# Substitutions in an antibody Fv modelled against a Fis-like protein

The starting design was an antibody Fv that lay across helices and the C-terminal loop of a putative Fis-like DNA-binding protein from Gammaproteobacteria. All structures and outcomes described here came from prediction rather than measurement.

Target sequence: MQAAIRRYLEDMGQCQPECLYRTLMAEVEPPLIEEVLRYTQGNQSKTAKILGMTRNTLRTKLQRYDIPVSNGRY

Starting design: VH: EVQLVQSGAEVKKPGASVKVSCKASGFPVPIRMAHWVRQRPGQGLEWIGWIDSVRDETMFDPKFQGKARITVDASISTAYLELSRLRSDDTAVYYCSRQRGKYWGQGTLVTVSS VL: AVVMTQTPLSLPVTLGQPASISCKSSQSLLNSDGDTYLNWFQQRPGQSPKRLIYLVSDRDSGVPDRFSGSGSGTDFTLKISRVEAEDLGVYYCWQMFGGVYTFGQGTKLEIK

Structure prediction before any mutation:
């Protein structure tokens, strides 16, 4: 983790501060959310609870990351 | 600024192929899914297909199966639509879209004429 | 494949009056997660589509509150409480259920 962040900072140069946070979370959050969705068999309410977020926050992240939820496999 | 920028207009002859690009810029999230939609002159929107580049899956409306190909080059955040064996009724504006229709490209006019 | 049927296909309106557009699907759009993936789009002449409503009734940011969506199962409605000149254009429903997505035919909103 720390080495990957250092590499990001060395490569970034011109990235906006908000860009760094969103870029880093975009590497971590999609696989995390997908694995929890797999664990709950697609139950978004349980997934949100496990992740410590509201269901509406989870919906926003699923759209942002283009994670398939309609007829996707879990 | 978050946007989808498509390649410029194309003029093709019947039987040719075309490849339209859609570059995602300003997104902090790598391109994963992309949709392609066409609109023939004076007509409604027609969904062509989607790609999920993480799961390596594509889906097409049956009328585009075997005619359309959708790919993603994640290294340059670009999705592509390739259409083969073009006919005059393929003349249309072609749109890319992301995040379940929240973002749309500006459209690419493909004109197929003899 | 799911067929989406919009009515009417043309809707002449008087500015300041309400408008209502219907969209019916050939099968339920209710997903196993409890959400219904039905969106509404506006396309002004010469422009790309713009999403107004997602998940049946959720308004996108920047969309005026005179737009509302409702419905369930197979029957969905887009309402405009008071039509303004900037609302003229074509409206589409788009279903994102079942892997193969389909648009309604479109409803052209135009001044009487």
């Amino acid at each position: 983790m720390q080495a990957a962040i250092r590499r990001y900072l060395e490569d970034m140069g011109q990235c906006q501060p908000e860009c760094l946070y969103r870029t880093l979370m975009a590497e971590v959050e999609p696989p995390l959310i997908e694995e929890v969705l797999r664990y709950t068999q697609g139950n978004q309410s349980k997934t949100a609870k496990i992740l410590g977020m509201t269901r509406n926050t989870l919906r926003t992240k699923l759209q942002r990351y283009d994670i398939p939820v309609s007829n996707g496999r879990y | 600024e978050v946007q989808l920028v498509q390649s410029g207009a194309e003029v093709k002859k019947p039987g040719a192929s075309v490849k339209v690009s859609c570059k995602a810029s300003g997104f902090p999230v790598p391109i994963r899914m992309a949709h392609w939609v066409r609109q023939r002159p004076g007509q409604g929107l027609e969904w062509i297909g989607w790609i999920d580049s993480v799961r390596d899956e594509t889906m097409f409306d049956p009328k585009f199966q075997g005619k359309a190909r959708i790919t993603v080059d994640a290294s340059i955040s670009t999705a592509y639509l390739e259409l083969s064996r073009l006919r005059s009724d393929d003349t249309a504006v072609y749109y890319c879209s992301r995040q379940r229709g929240k973002y749309w490209g500006q459209g690419t006019l493909v004109t197929v004429s003899s | 494949a799911v067929v989406m049927t919009q009515t009417p296909l043309s809707l002449p309106v008087t500015l300041g009056q309400p408008a209502s557009i219907s969209c019916k699907s050939s099968q339920s759009l209710l997903n196993s997660d409890g959400d219904t993936y039905l969106n509404w789009f506006q396309q002004r002449p010469g422009q790309s589509p713009k999403r107004l409503i997602y998940l049946v009734s959720d308004r996108d940011s920047g969309v005026p509150d005179r737009f509302s969506g409702s419905g369930s199962g197979t029957d969905f409605t887009l309402k405009i409480s008071r039509v303004e000149a900037e609302d003229l254009g074509v409206y589409y429903c788009w279903q994102m259920f079942g892997g193969v997505y389909t648009f309604g035919q479109g409803t052209k909103l135009e001044i009487k």

Numbering is sequential along each chain; H: and L: mark the binder's heavy and light chains, and unprefixed residues belong to the target.

H:Pro28 and H:Val29 rested on the target's helices, while salt bridges joined H:Arg32 and H:Arg55 to Glu34, H:Glu57 to Arg73, and H:Arg98 to Asp66. H:Gln99 and H:Arg100 hydrogen-bonded to the target's backbone where helix gave way to loop. In the light chain, L:Asp35 paired with Arg55 and Arg59, and L:Tyr37 lay against Val69. Each mutant was made from, and compared with, the best design so far, termed the template.

## H:Asn55 and H:Ala99

Asparagine in place of H:Arg55 and alanine in place of H:Gln99 were assessed together; the mutant was predicted to underperform the template by a wide margin. The arginine had paired with Glu34 and contacted Pro68 and Tyr74, and the glutamine had hydrogen-bonded to the Arg64 backbone. Shorter, neutral side chains probably could not replace these links, but the mutant could not be placed reliably on the target.

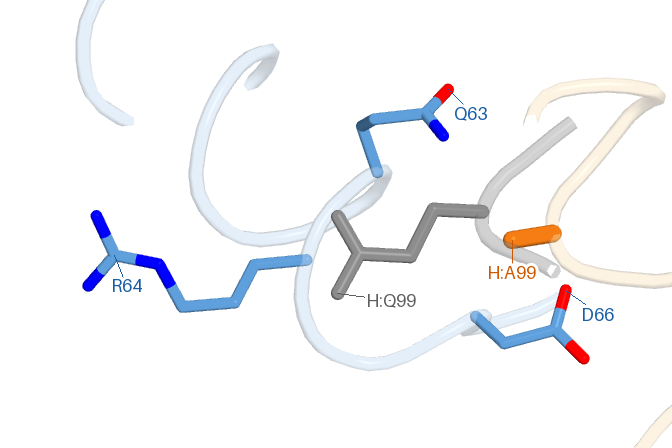
Alanine (orange) in place of H:Gln99 (gray), with target residues Gln63, Arg64 and Asp66 (blue). Each close-up shows one of several predicted models, with close polar atoms joined by dashes; the text counts only contacts that most of the models share.

## H:Lys32 and L:Thr35

With lysine in place of H:Arg32 and threonine in place of L:Asp35, the modelled hold on the target loosened greatly. The original residues had formed salt bridges with Glu34 and with Arg55 and Arg59, respectively. Lysine offers fewer hydrogen bonds than arginine, and threonine lacks aspartate's charge, so either might have been responsible. No dependable structure emerged.

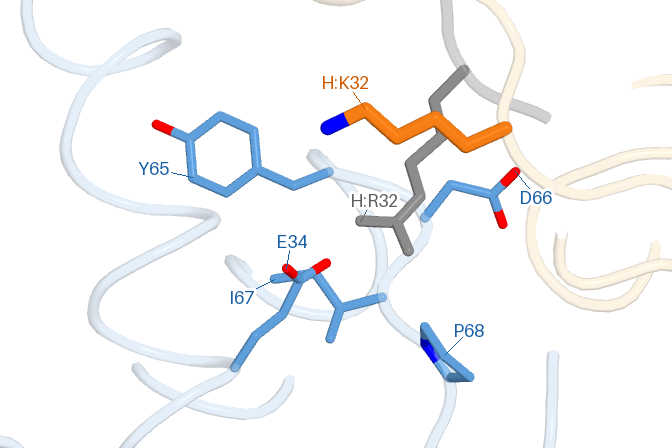
Lysine in place of H:Arg32, with Glu34, Asp66 and Pro68.

## H:Tyr29

Given tyrosine in place of H:Val29, predicted binding rose. Valine had touched Ala26 and Tyr65, whereas tyrosine reached Arg22, Arg64 and Tyr65, and H:Pro30 took over Ala26. An aromatic ring can lie flat against arginines, which may have outweighed the loss of the H:Arg98 salt bridge and of packing by H:Gln99. This mutant became the template.

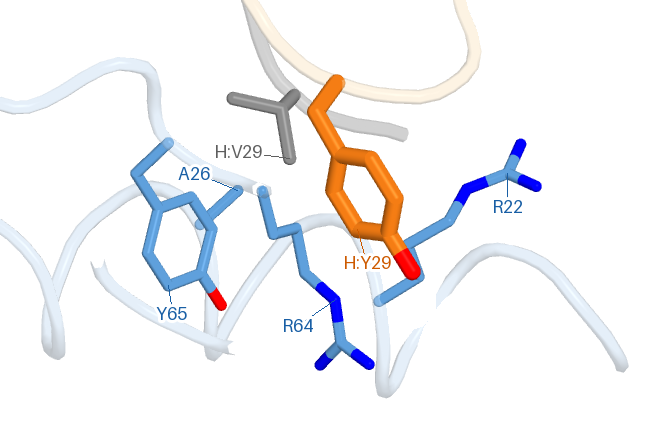
Tyrosine in place of H:Val29, with Arg22, Ala26, Arg64 and Tyr65.

## L:Gln34

Glutamine in place of L:Gly34 was computed to be favorable and was carried forward. Glycine, in CDR-L1, had only grazed Arg55; glutamine hydrogen-bonded to the Gly42 backbone and lay against Gln44, while L:Asp33 gained contact with Asn43. The long amide side chain apparently extended the interface onto this polar patch.

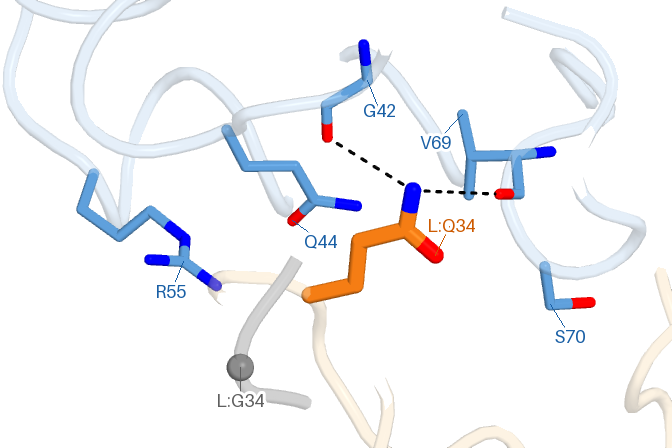
Glutamine in place of L:Gly34, with Gly42, Gln44 and Arg55.

## L:Ile101

Predicted binding by the mutant with isoleucine in place of L:Tyr101 trailed that of the template. This CDR-L3 tyrosine had merely brushed Ser70, and isoleucine made no lasting contact. Elsewhere, L:Asp35 stopped packing against Arg59, but such small changes did not clearly explain the decline.

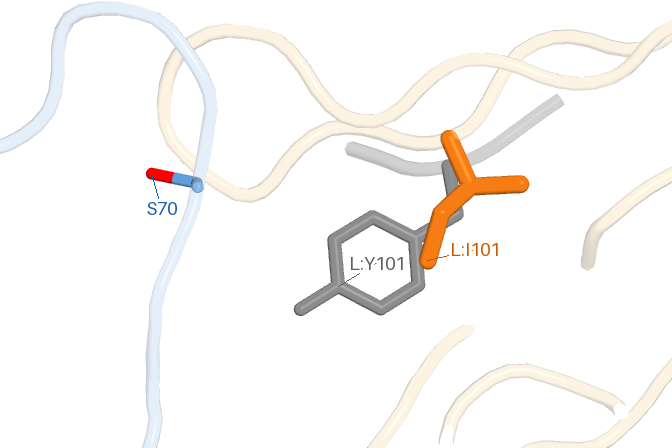
Isoleucine in place of L:Tyr101, with Ser70.

## H:Val34 and H:Ala53

Valine in place of H:Ala34 and alanine in place of H:Ser53 were assessed; the mutant was predicted to perform like the template, which was retained. Neither position engaged the target steadily before or after, and minor gains and losses elsewhere presumably cancelled.

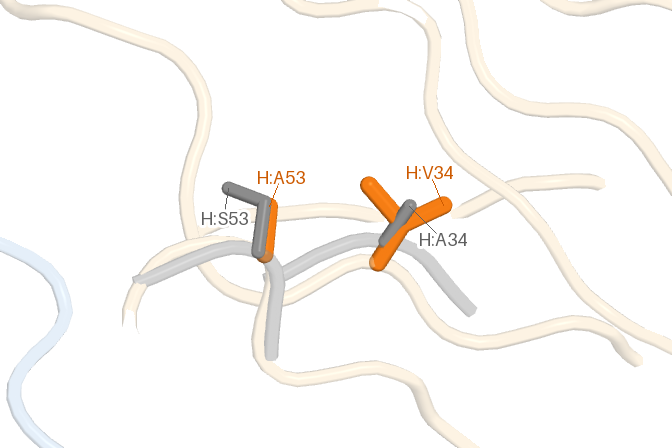
Valine in place of H:Ala34 and alanine in place of H:Ser53.

## L:Tyr55

With tyrosine in place of L:Leu55, the computed hold loosened. Both side chains rested on Arg59, so the local contact did not account for this. The larger ring may have shifted the binder: L:Arg51 gained a hydrogen bond to Gln63, but H:Glu57 lost its salt bridge to Arg73 and H:Arg100 its bond to the Leu62 backbone.

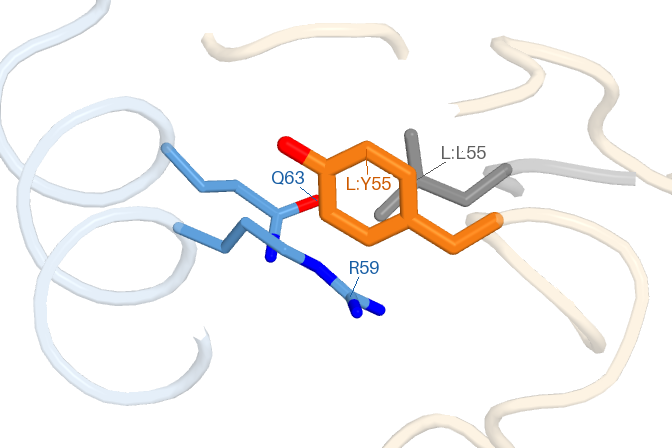
Tyrosine in place of L:Leu55, with Arg59 and Gln63.

## H:Thr28 and L:Asn37

Given threonine in place of H:Pro28 and asparagine in place of L:Tyr37, predicted binding dropped sharply. Threonine touched Arg22 without the backbone hydrogen bond that proline had made. Tyrosine had bonded to Gln44 and covered Val69 and Ser70, whereas asparagine only bonded to the Val69 backbone. Losing a ring that spanned separate target segments was a plausible cause, although neither substitution was tested alone.

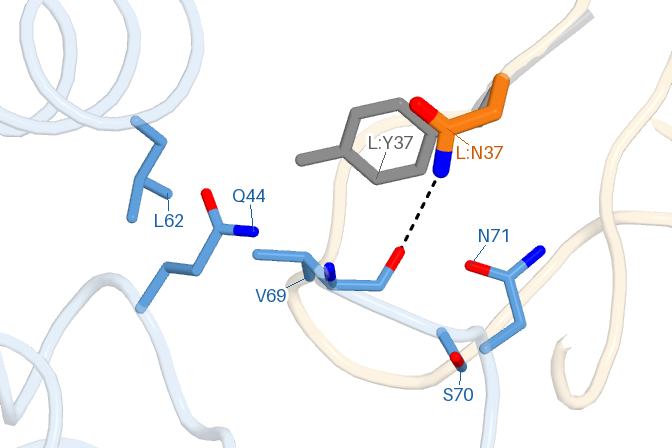
Asparagine in place of L:Tyr37, with Gln44, Val69 and Ser70.

## H:Glu50 and L:Arg101

Glutamate in place of H:Trp50, together with arginine in place of L:Tyr101, was favorable in the prediction, and both entered the template. Tryptophan had leaned on Arg73; glutamate formed a salt bridge with it, supplanting H:Glu57. L:Arg101 exchanged tyrosine's faint contact with Ser70 for a hydrogen bond to the Val69 backbone, but brought positive charge near Arg73. The glutamate may have offset that repulsion, though their contributions were not separated.

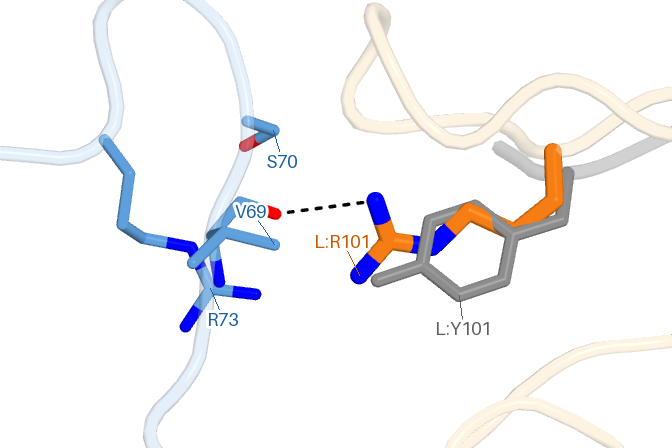
Arginine in place of L:Tyr101, with Val69, Ser70 and Arg73.

## H:Asp100

Modelled binding with aspartate in place of H:Arg100 fell short of the template's. This CDR-H3 arginine had bonded to the Leu62 and Ile67 backbones, lain against Gln63 and Val69, and paired with Asp66. Aspartate kept none of these contacts and set a negative charge beside Asp66, probably turning attraction into repulsion.

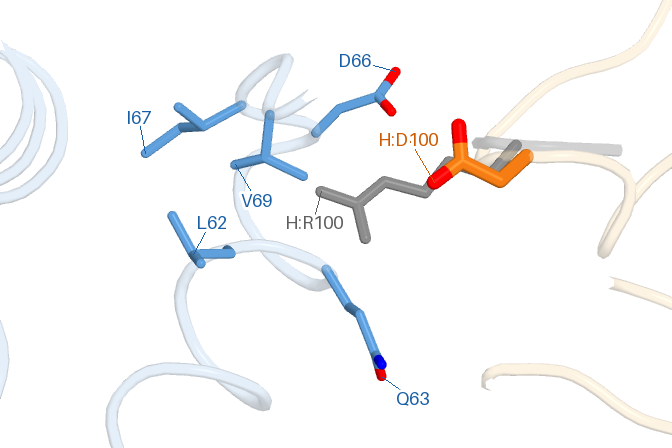
Aspartate in place of H:Arg100, with Leu62, Asp66 and Ile67.

## L:Ile33

When isoleucine in place of L:Asp33 was assessed, its predicted performance matched the template's, and it was not adopted. A hydrogen bond to Asn43 was lost, but isoleucine packed against Gly42 and Asn43 and preserved the main-chain bond with Gln44. Because that bond required no particular side chain, it may explain the tolerance.

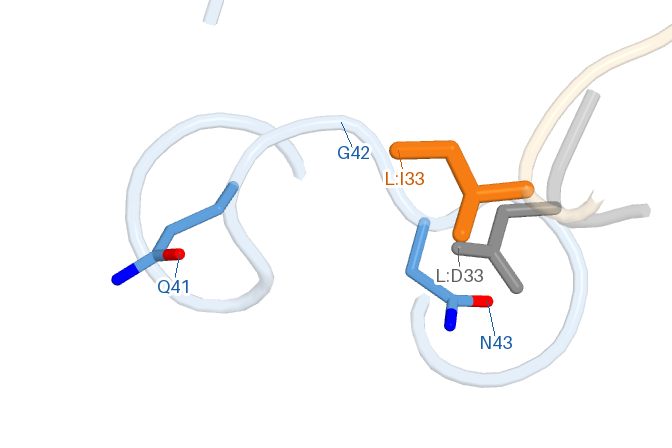
Isoleucine in place of L:Asp33, with Gln41, Gly42 and Asn43.

## L:Ser99

With serine in place of L:Gly99, the expected hold was essentially unchanged, and the template stood. Glycine had skimmed Ser70, and serine added only a glancing contact with Arg73, apparently too slight to matter.

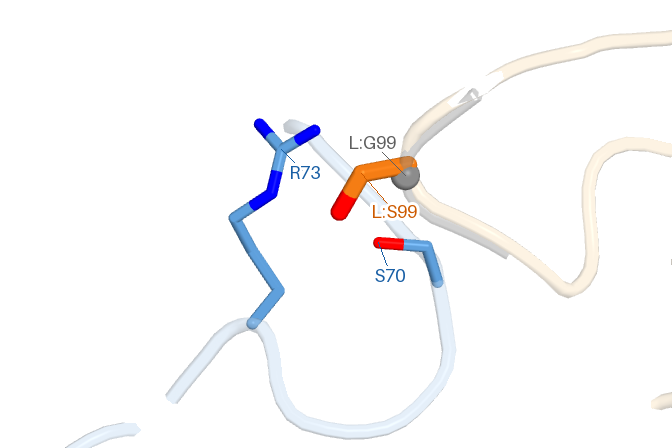
Serine in place of L:Gly99, with Ser70 and Arg73.

## L:Thr55 and L:Thr101

Given threonine in place of both L:Leu55 and L:Arg101, computed binding dropped. L:Thr55 scarcely reached Arg59, on which leucine had rested, and L:Thr101 lost the bond to the Val69 backbone without finding another partner. Threonine was probably too short at one or both sites.

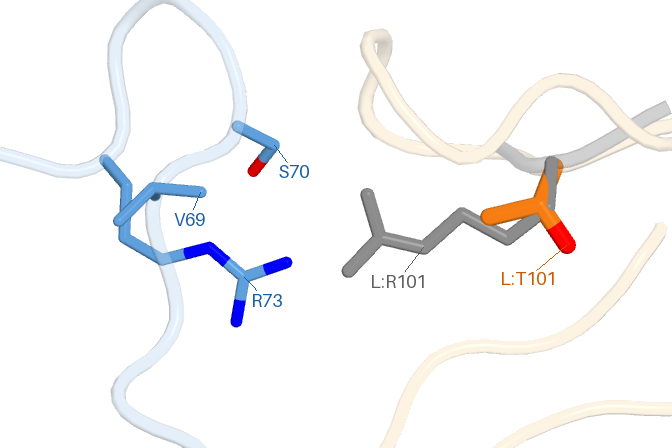
Threonine in place of L:Arg101, with Val69, Ser70 and Arg73.

## L:Tyr35 and L:Leu101

Tyrosine in place of L:Asp35, combined with leucine in place of L:Arg101, was predicted to be strongly unfavorable. Tyrosine lay against Gln44 and Arg59 but forfeited the salt bridges to Arg55 and Arg59, while leucine lost touch with Val69. Added packing seemingly could not make up for removing both charged side chains.

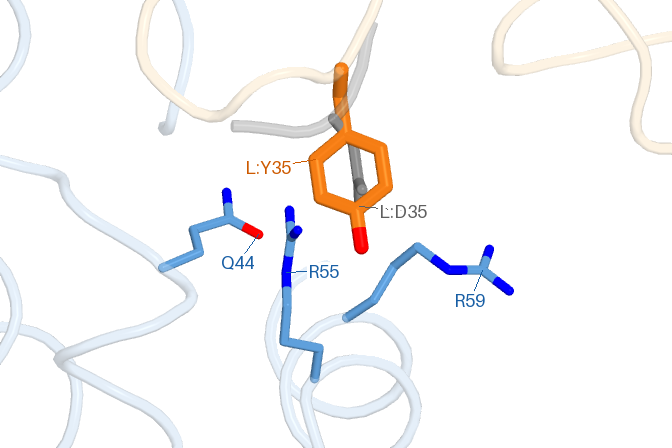
Tyrosine in place of L:Asp35, with Gln44, Arg55 and Arg59.

## L:Trp35 and L:His97

Predicted binding with tryptophan in place of L:Asp35 and histidine in place of L:Phe97 lagged far behind the template's. Tryptophan bonded to Gln44 and touched Arg59, but the aspartate's salt bridges were again gone. Histidine hydrogen-bonded to Asn71, replacing phenylalanine's packing and main-chain bond there. H:Glu50 and H:Arg100 also lost their salt bridges, suggesting a wider disturbance.

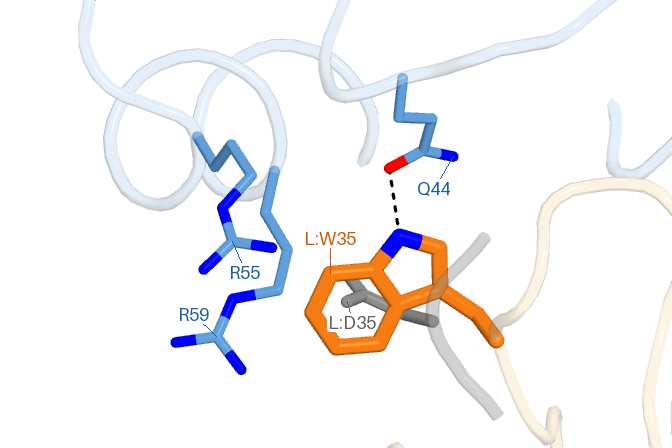
Tryptophan in place of L:Asp35, with Gln44, Arg55 and Arg59.

## The resulting design and the target's preferences

The best design carried H:Tyr29, H:Glu50, L:Gln34 and L:Arg101. Its interface was modelled with confidence, and its predicted binding far surpassed that of the starting design.

Final design: VH: EVQLVQSGAEVKKPGASVKVSCKASGFPYPIRMAHWVRQRPGQGLEWIGEIDSVRDETMFDPKFQGKARITVDASISTAYLELSRLRSDDTAVYYCSRQRGKYWGQGTLVTVSS VL: AVVMTQTPLSLPVTLGQPASISCKSSQSLLNSDQDTYLNWFQQRPGQSPKRLIYLVSDRDSGVPDRFSGSGSGTDFTLKISRVEAEDLGVYYCWQMFGGVRTFGQGTKLEIK

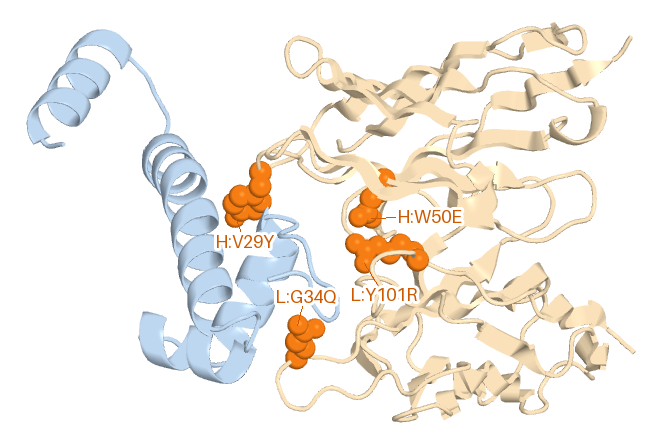
The final complex, with the target in pale blue, the binder in pale orange and the substituted side chains as orange spheres.

The predictions favored charges complementary to the target's. The clearest case was H:Arg100, which paired with Asp66 and bonded to the surrounding backbone. L:Asp35 faced Arg55 and Arg59, H:Glu50 faced Arg73, and H:Arg32 and H:Arg55 faced Glu34, although these positions were changed only in double mutants.

Around those charges, the predictions favored an aromatic ring at H:29 against Arg22, Arg64 and Tyr65, a long amide at L:34 reaching Gly42 and Gln44, and leucine at L:55 against Arg59. Paired substitutions also supported tyrosine at L:37 and, alongside H:Glu50, arginine at L:101 to reach the Val69 backbone. L:33, L:99, H:34 and H:53 tolerated the substitutions tried without benefit.

On these predictions, the changes to avoid were reversing the charge at H:100, placing shorter, uncharged side chains at L:101, and removing the acid at L:35, since every mutant lacking it fared far worse.